Substitutions in a minibinder against KdsC

The target is the 3-deoxy-D-manno-octulosonate 8-phosphate phosphatase KdsC from Enterobacterales.

Target sequence: MQSENATLETCYGPVSSDVMTRASKIRLLICDVDGVMSDGLIYMGNSGEELKTFNVRDGYGVRCLLTSDVEVAIITGRTAKLLEDRCKTLGIRHLYQGQSDKLLAYGELLDTLSLSDDQVAYIGDDLIDWPVMAKVGLSVAVADAHPLLLTRANYVTRIAGGRGAVRELCDLILMAQNKFEDAKGQSV

Starting binder sequence: ERWEFEDEDGNIVGYAYRMEHEGDDRDTYFFRPAPGSDLDREVDVYAPELTEAQLQAIFDRYVAR

Folding the sequences together gives this model.
């Protein structure tokens, strides 16, 4: 008998079978932005320019999910016009900005998509994310998340926020659903 | 509109392009490393019109470490 704590080897290292089972059920990935998709630094120019840095690997991972029957949404506490435009380039249709209470956006999103909690993964980095993370079927903290999230999340990425952590989770979801080979536009 | 960035050998290492917004005096500029480069940072900037010197400085500082 294999325990429910058994692990599977992946290119990101060993992953528990419990995490892979949770990932197999996912139909929606919700991402925070600052410190998750971005490096968490806020850059402001002398003329009020707003700048965020992102990672090319995450964009590809998101596109792979969207073409593999897994929806992607963003819930962020901040507001940035550039995020609307980035969502258009990636094909992300569900963007909630300025959310001090992320549970409201979460509830609306699940109603819109007719999903239950166990079909949702959430990747976050800070305590504002925890109320949603505590409800979802797969809670994920980036490697450099707040220490309390590192102990509470179902999975902690090996890669830091803004460095490819979202891509890591996208790949794990696709592997858990036996769709990783079908996304073979990715060169091996 | 699209801009190209080169290394010292004349190789294209990145691009920028602009998404214009009607009724807004700011645009979003997307900075992307060239396909096949070993750069991995994307930069999005919401700003008033940027000069070519500003575009170059942003690329150098944030995309091409």
């Amino acid at each position: 008998m294999q325990s429910e704590n058994a692990t599977l080897e992946t290119c990101y290292g060993p992953v528990s079978s419990d995490v892979m089972t949770r990932a197999s059920k996912i139909r929606l990935l919700i991402c925070d932005v600052d410190g998750v998709m971005s490096d968490g630094l806020i850059y402001m120019g002398n003329s009020g320019e707003e700048l965020k840095t992102f990672n090319v690997r995450d964009g590809y991972g998101v596109r792979c999910l969207l073409t593999s029957d897994v929806e992607v949404a963003i819930i962020t506490g901040r507001t940035a016009k550039l995020l609307e435009d980035r969502c258009k380039t990636l094909g992300i249709r569900h963007l909630y900005q300025g959310q001090s209470d992320k549970l409201l956006a979460y509830g609306e999103l699940l109603d819109t998509l007719s999903l239950s909690d166990d079909q949702v993964a959430y990747i976050g980095d800070d305590l504002i994310d925890w109320p949603v993370m505590a409800k979802v079927g797969l809670s994920v903290a980036v490697a450099d998340a707040h220490p309390l999230l590192l102990t509470r999340a179902n999975y902690v990425t090996r890669i830091a926020g803004g460095r490819g952590a979202v891509r890591e989770l996208c790949d794990l979801i696709l592997m858990a659903q036996n769709k990783f080979e079908d996304a073979k536009g990715q060169s091996v | 509109e699209r801009w190209e960035f080169e290394d010292e050998d004349g190789n294209i290492v990145g691009y920028a392009y602009r998404m214009e917004h009607e009724g807004d005096d700011r645009d979003t500029y997307f900075f992307r490393p060239a396909p096949g480069s070993d750069l991995d940072r994307e930069v999005d900037v919401y700003a008033p019109e940027l000069t070519e010197a500003q575009l170059q400085a942003i690329f150098d500082r944030y995309v091409a470490r």

All structures here are computer models, and all effects on binding are predicted from them rather than measured.

The first design makes the substitution p.Tyr62Lys in the binder's helix, where the tyrosine rests against target Tyr43 and Leu51. Predicted affinity decreases sharply, and the binder can no longer be placed reliably. A flexible, charged lysine is probably a poor replacement for a ring covering nonpolar surface. The starting sequence remains the baseline.

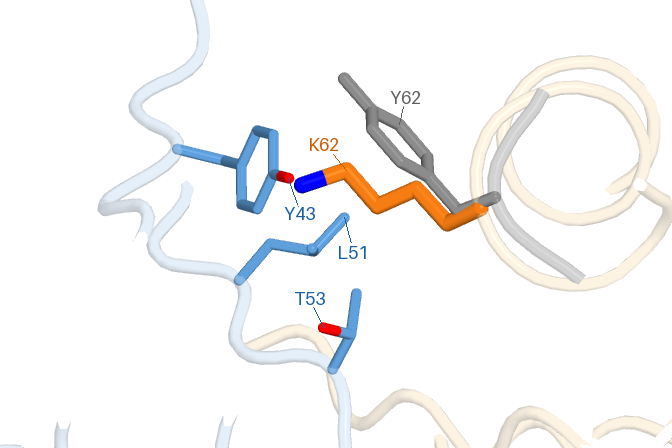
The p.Tyr62Lys variant laid onto the starting pose near target Tyr43, Leu51 and Thr53, with the old side chain gray, the new one orange and target residues blue. Here and below, any dashes link polar atoms that lie close in one sampled model; some don't hold up in repeat predictions, and the text doesn't count them.

Next, p.Val45Tyr changes a valine in the binder's fourth strand that touches target Leu51. The modelled interface improves, and this becomes the baseline. The tyrosine keeps that contact and also reaches target Glu49 and Glu50. Covering more of the target's strand plausibly explains the gain, although several contacts elsewhere shift too.

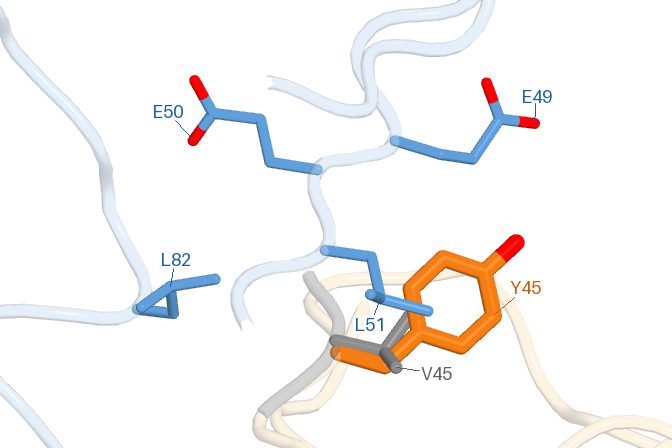
Substitution p.Val45Tyr beside target Glu49, Glu50, Leu51 and Leu82.

In the binder's second strand, p.Met19His replaces a methionine lying against Asp85 and Lys88 of a target helix. The prediction is essentially unchanged, so the baseline keeps methionine. The histidine only grazes target Asp85, suggesting that the methionine's contacts contribute little.

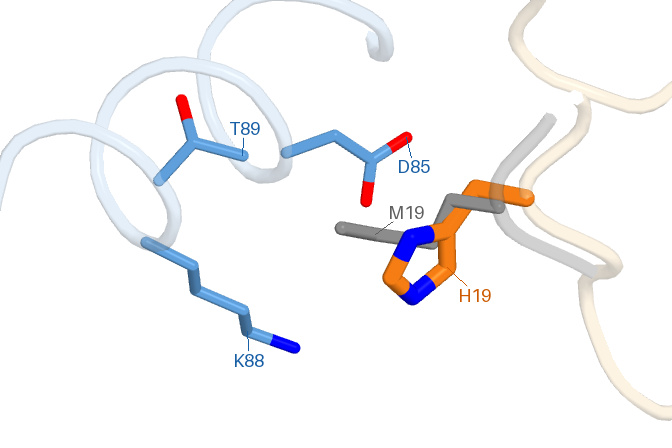
Substitution p.Met19His near target Asp85, Lys88 and Thr89.

The substitution p.Pro48Ala removes a binder loop proline that touches target Glu49. This design comes out level with the baseline and is not kept. The new alanine makes no lasting contact, but binder Ala47 now meets the same glutamate, which may compensate.

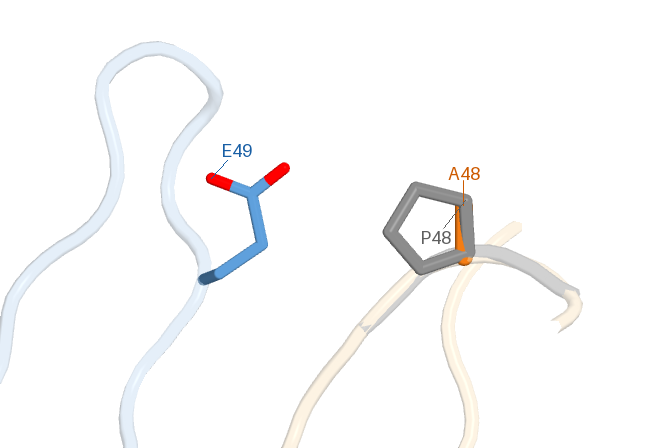
Substitution p.Pro48Ala beside target Glu49.

The next design combines p.Arg26Leu, p.Thr28Asn, p.Asp40His and p.Asp44Glu. In the baseline, binder Arg26 hydrogen-bonds to the backbone of target Ser47, and binder Thr28 to target Asp85. Binder Asp40 and Asp44 form salt bridges with target Arg57 and Arg86, respectively. The combination is predicted to impair binding severely. Leu26 loses the arginine's hydrogen bond, and His40 loses both the salt bridge and a hydrogen bond to target Asn55, whereas Asn28 and Glu44 keep their polar partners. The lost polar contacts may matter, but no single substitution can be blamed.

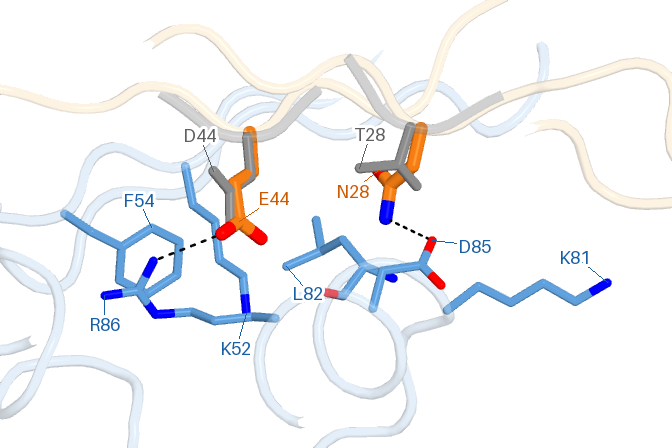
Substitutions p.Asp44Glu and p.Thr28Asn among target Lys52, Phe54, Leu82, Asp85 and Arg86.

Another design brings together p.Met19Phe, p.His21Asn, p.Phe30Tyr and p.Glu42Ile. The first three positions all touch target Asp85, while binder Glu42 pairs with the backbone of target Phe54 and forms a salt bridge with target Arg86. It comes out far behind in the prediction, with no dependable binding arrangement. Isoleucine cannot make that salt bridge, which is one possible cause among several.

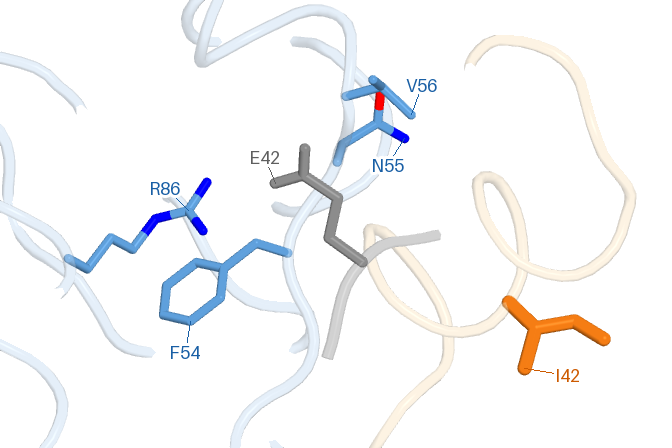
Substitution p.Glu42Ile, overlaid on the baseline pose, with target Phe54, Asn55, Val56 and Arg86.

On its own, p.Glu42Asp shortens that same binder glutamate, which also lies along target Phe54, Asn55 and Val56. The change is expected to hurt badly, and the model finds no convincing placement for the binder. Since the charge is preserved, reach is the likely issue: one methylene less may leave the carboxylate poorly positioned for target Arg86.

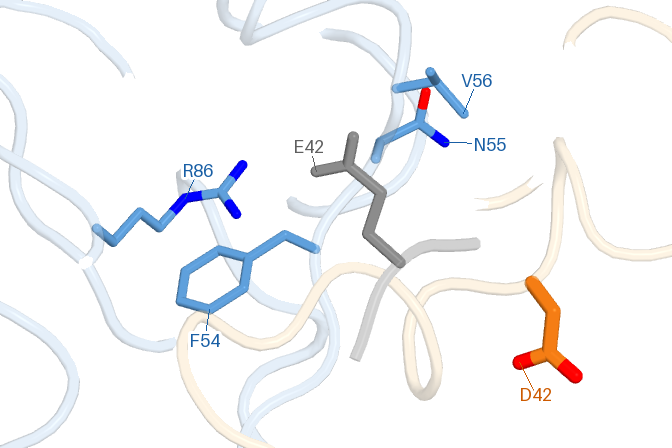
Substitution p.Glu42Asp, overlaid on the baseline pose, with target Phe54, Asn55, Val56 and Arg86.

In the binder's third strand, p.Arg32Tyr replaces an arginine that sits close to the like charge of target Arg86. Predicted affinity decreases steeply, and the binder's position becomes uncertain. Any relief of repulsion seems to be outweighed, perhaps because a rigid ring fits poorly here.

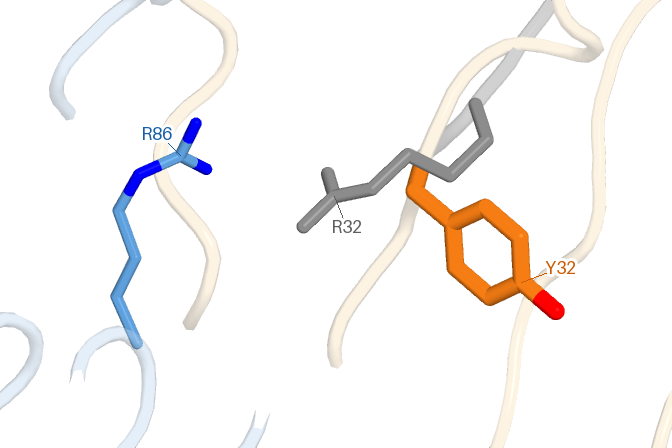
Substitution p.Arg32Tyr, overlaid on the baseline pose, near target Arg86.

The substitutions p.Phe30Ile, p.Leu39Gln, p.Glu42Arg and p.Asp44Ser come as a set. Binder Phe30 touches target Asp85 and Thr89, binder Leu39 has no regular partner, and both acids pair with target Arg86. The design falls far behind in the prediction and yields no trustworthy complex. Removing both acids and putting a positive charge near the target arginine is a plausible cause, though not an isolated one.

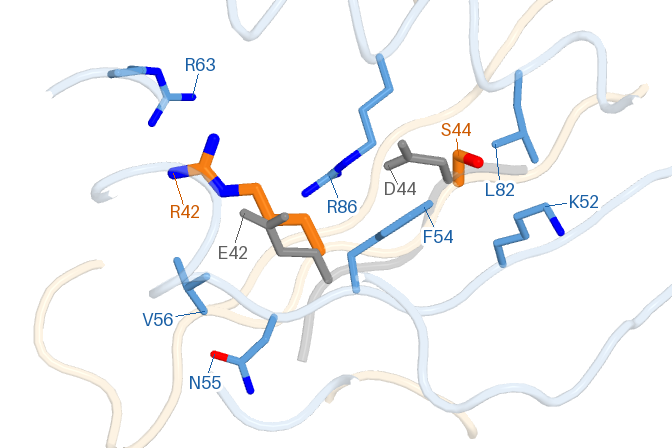
Substitutions p.Glu42Arg and p.Asp44Ser, overlaid on the baseline pose, with target Lys52, Phe54, Arg63 and Arg86.

With p.Glu20Pro, the change falls on a residue of the binder's second strand that makes no sustained target contact. Predicted affinity stays about the same, and the baseline stands. The proline does not engage the target either, consistent with the neutral result.

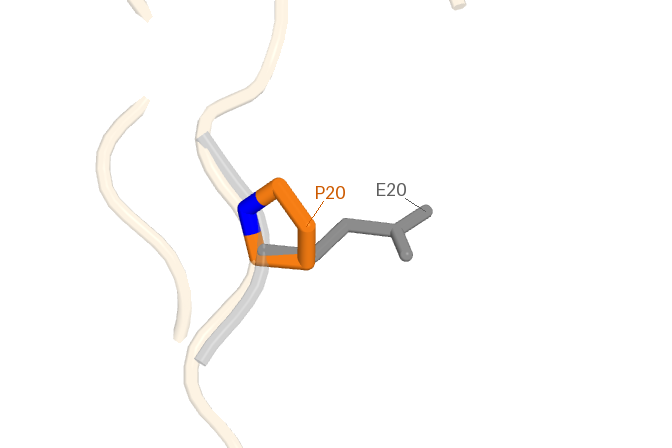
Substitution p.Glu20Pro, with no target residue near enough to draw.

The following design carries p.Gly14Tyr, p.Met19His, p.Arg32Met and p.Gly36Asn. Neither glycine engages the target; binder Met19 touches target Asp85 and Lys88, and binder Arg32 lies near target Arg86. This combination comes out ahead in the prediction, and all four substitutions join Tyr45 in the baseline. Of the new residues, only His19 makes a consistent contact, with target Asp85. Methionine at position 32 may remove the repulsion without the rigid bulk of tyrosine, but replacing the glycines could also affect the fold, so the credit cannot be assigned.

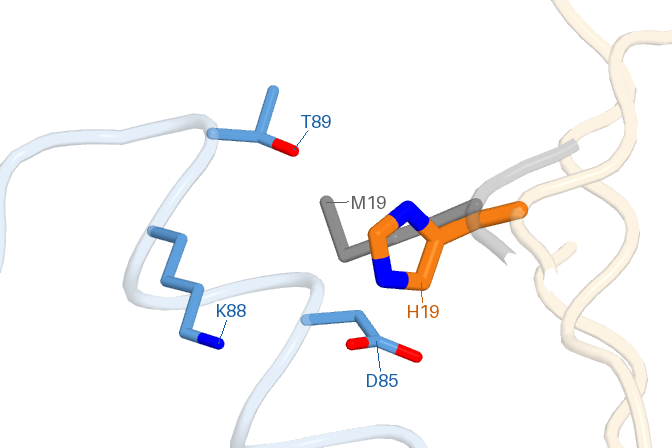
Substitution p.Met19His in the combined design, near target Asp85, Lys88 and Thr89.

Next come p.Tyr15Arg, p.His19Met, p.Glu42Val and p.Tyr45Val. Binder Tyr15 has no stable target contact, while the other three meet target Asp85, Arg86, and Glu49 with Leu51, respectively. The modelled interface deteriorates greatly. Binder Val42 keeps the backbone pairing with target Phe54 but loses the salt bridge, and binder Val45 touches only target Leu51. Both losses fit the earlier single substitutions at these positions, although their shares here are unknown.

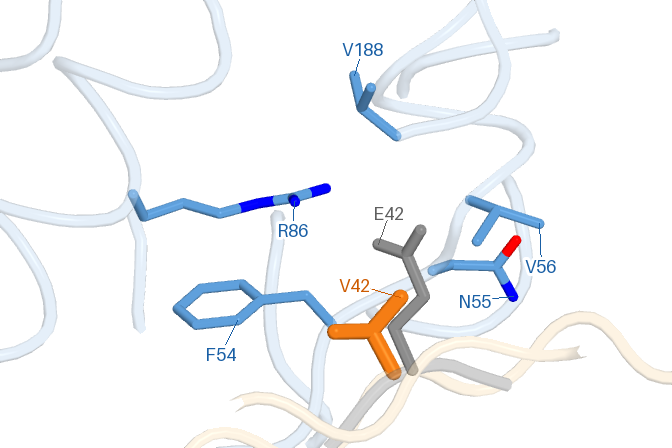
Substitution p.Glu42Val with target Phe54, Asn55, Val56, Arg86 and Val188.

The substitution p.Glu49Ala trims the binder's own Glu49, a loop residue without a regular target partner. It has no appreciable effect on predicted binding and is not retained. The alanine likewise stays out of the interface.

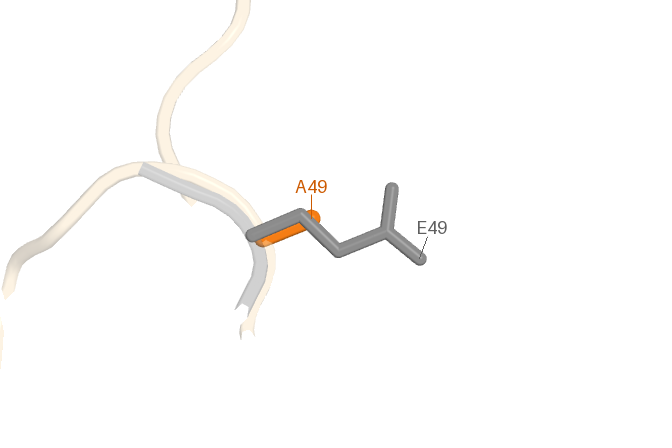
Binder substitution p.Glu49Ala, with no target residue close enough to show.

Another set comprises p.Arg41Leu, p.Glu42Ile, p.Tyr45Pro and p.Tyr62Phe. Binder Arg41 only brushes target Thr53 and Phe54, the glutamate bridges to target Arg86, and both tyrosines touch target Leu51. Together they are expected to hurt severely, and no reliable pose emerges. Besides the missing acid, a proline could distort the strand that pairs with the target, but these effects cannot be separated.

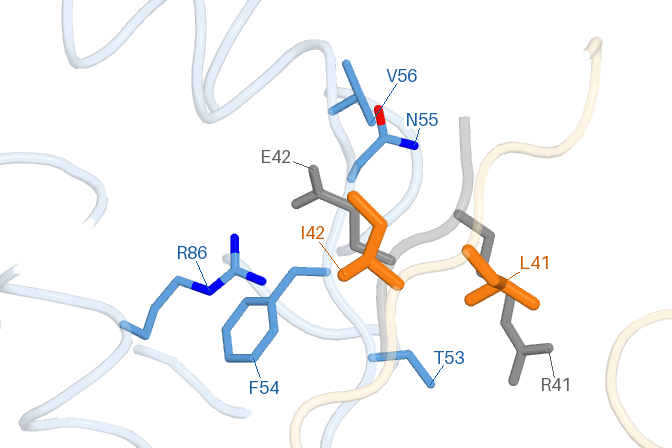
Substitutions p.Glu42Ile and p.Arg41Leu, overlaid on the baseline pose, with target Thr53, Phe54, Val56 and Arg86.

Taken alone, p.Asp44Glu lengthens a binder aspartate that pairs with the backbone of target Lys52, touches target Phe54 and Leu82, and bridges to target Arg86. Predicted affinity decreases. The glutamate keeps all these interactions and also leans against the arginine, so its contacts do not explain the loss. The longer chain may simply fit less comfortably.

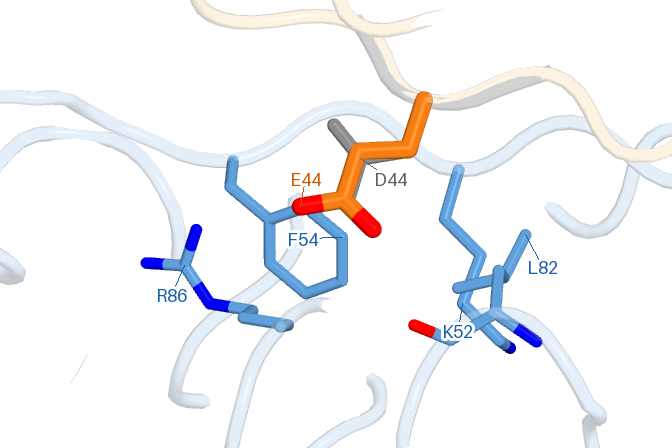
Substitution p.Asp44Glu among target Lys52, Phe54, Leu82 and Arg86.

The substitution p.Glu20Pro is now made on the baseline containing His19 and Met32, where binder Glu20 still lacks a steady partner. This time it is predicted to improve binding, and it is carried forward. The proline only skims target Asp85, but binder His21 gains contacts with target Lys81 and Glu84, and binder Phe30 with target Arg86, while binder Pro33 leaves target Val56. Proline may settle the adjoining loop against the target helix. Given its earlier neutrality, that effect seems to depend on the surrounding sequence.

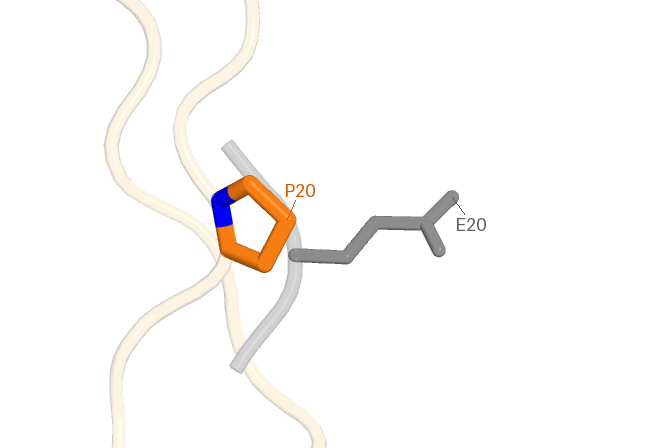
Substitution p.Glu20Pro in the His19 background, with no target residue near enough to draw.

On this baseline, p.Glu49Ala again removes the binder loop glutamate that has no lasting target contact. The design comes out behind in the prediction, so the glutamate stays. The alanine makes no regular contact, and binder Pro33 regains target Val56, so the contacts do not explain why a previously neutral change now carries a cost.

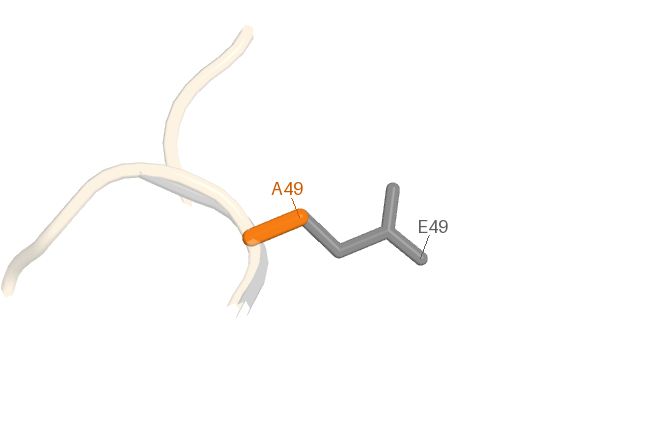
Binder substitution p.Glu49Ala in the Pro20 background, with no target residue close enough to show.

In the binder's fourth strand, p.Tyr46His replaces a tyrosine that pairs with the backbone of target Glu50 and lies against target Glu50, Lys81 and Leu82. The modelled interface deteriorates sharply. Histidine retains the backbone hydrogen bond and both helix contacts but loses the packing against target Glu50. Its smaller, more polar ring probably fills the space between the target's strand and helix less well.

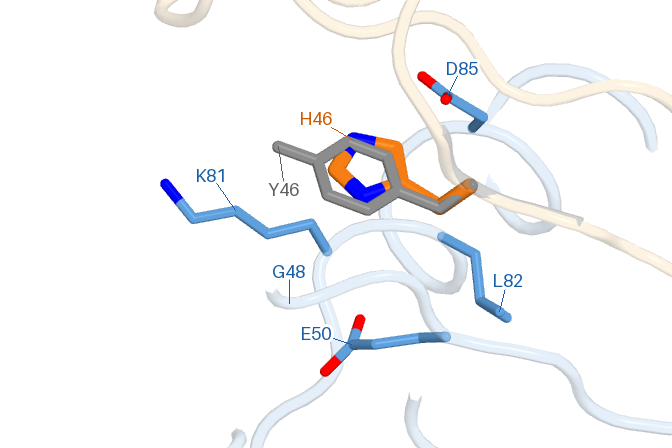
Substitution p.Tyr46His among target Gly48, Glu50, Lys81, Leu82 and Asp85.

The best design overall carries p.Gly14Tyr, p.Met19His, p.Glu20Pro, p.Arg32Met, p.Gly36Asn and p.Val45Tyr. It comes out far ahead of the start in the prediction, with a confidently modelled interface.

Final binder sequence: ERWEFEDEDGNIVYYAYRHPHEGDDRDTYFFMPAPNSDLDREVDYYAPELTEAQLQAIFDRYVAR

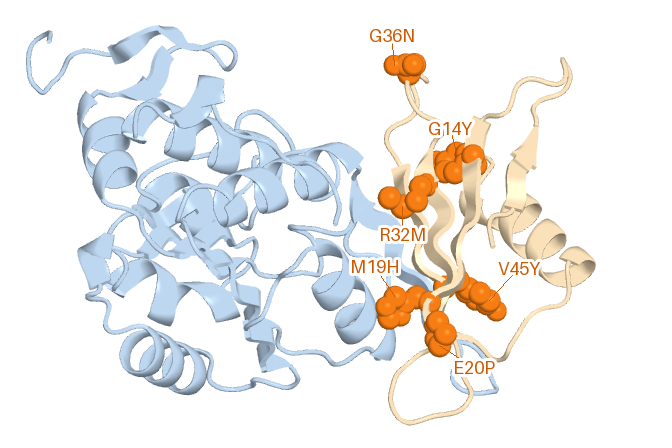
The whole final complex, with the target pale blue, the binder pale orange and the side chains that differ from the start as orange spheres.

The predictions favor a binder that runs a strand along the target's own, with backbone hydrogen bonds from binder positions 40, 42, 44 and 46 to target Val56, Phe54, Lys52 and Glu50. Acids suit this stretch: binder Asp40 meets target Arg57, and binder Glu42 and Asp44 share target Arg86. Their lengths matter, with glutamate preferred at 42 and aspartate at 44. Tyrosines are favored at binder positions 45 and 62, around target Leu51, and at 46, against the target helix. Binder His19, His21, Thr28 and Phe30 gather around target Asp85, and proline at binder position 20 is expected to help in this sequence.

At binder position 32, the best design has a neutral, flexible methionine, although its benefit is never tested alone. The predictions argue against tyrosine there, lysine at 62, histidine at 46, and combinations that strip away the acids facing the target's arginines. They also suggest rechecking apparently harmless substitutions, such as alanine at binder position 49, whenever the rest of the sequence changes.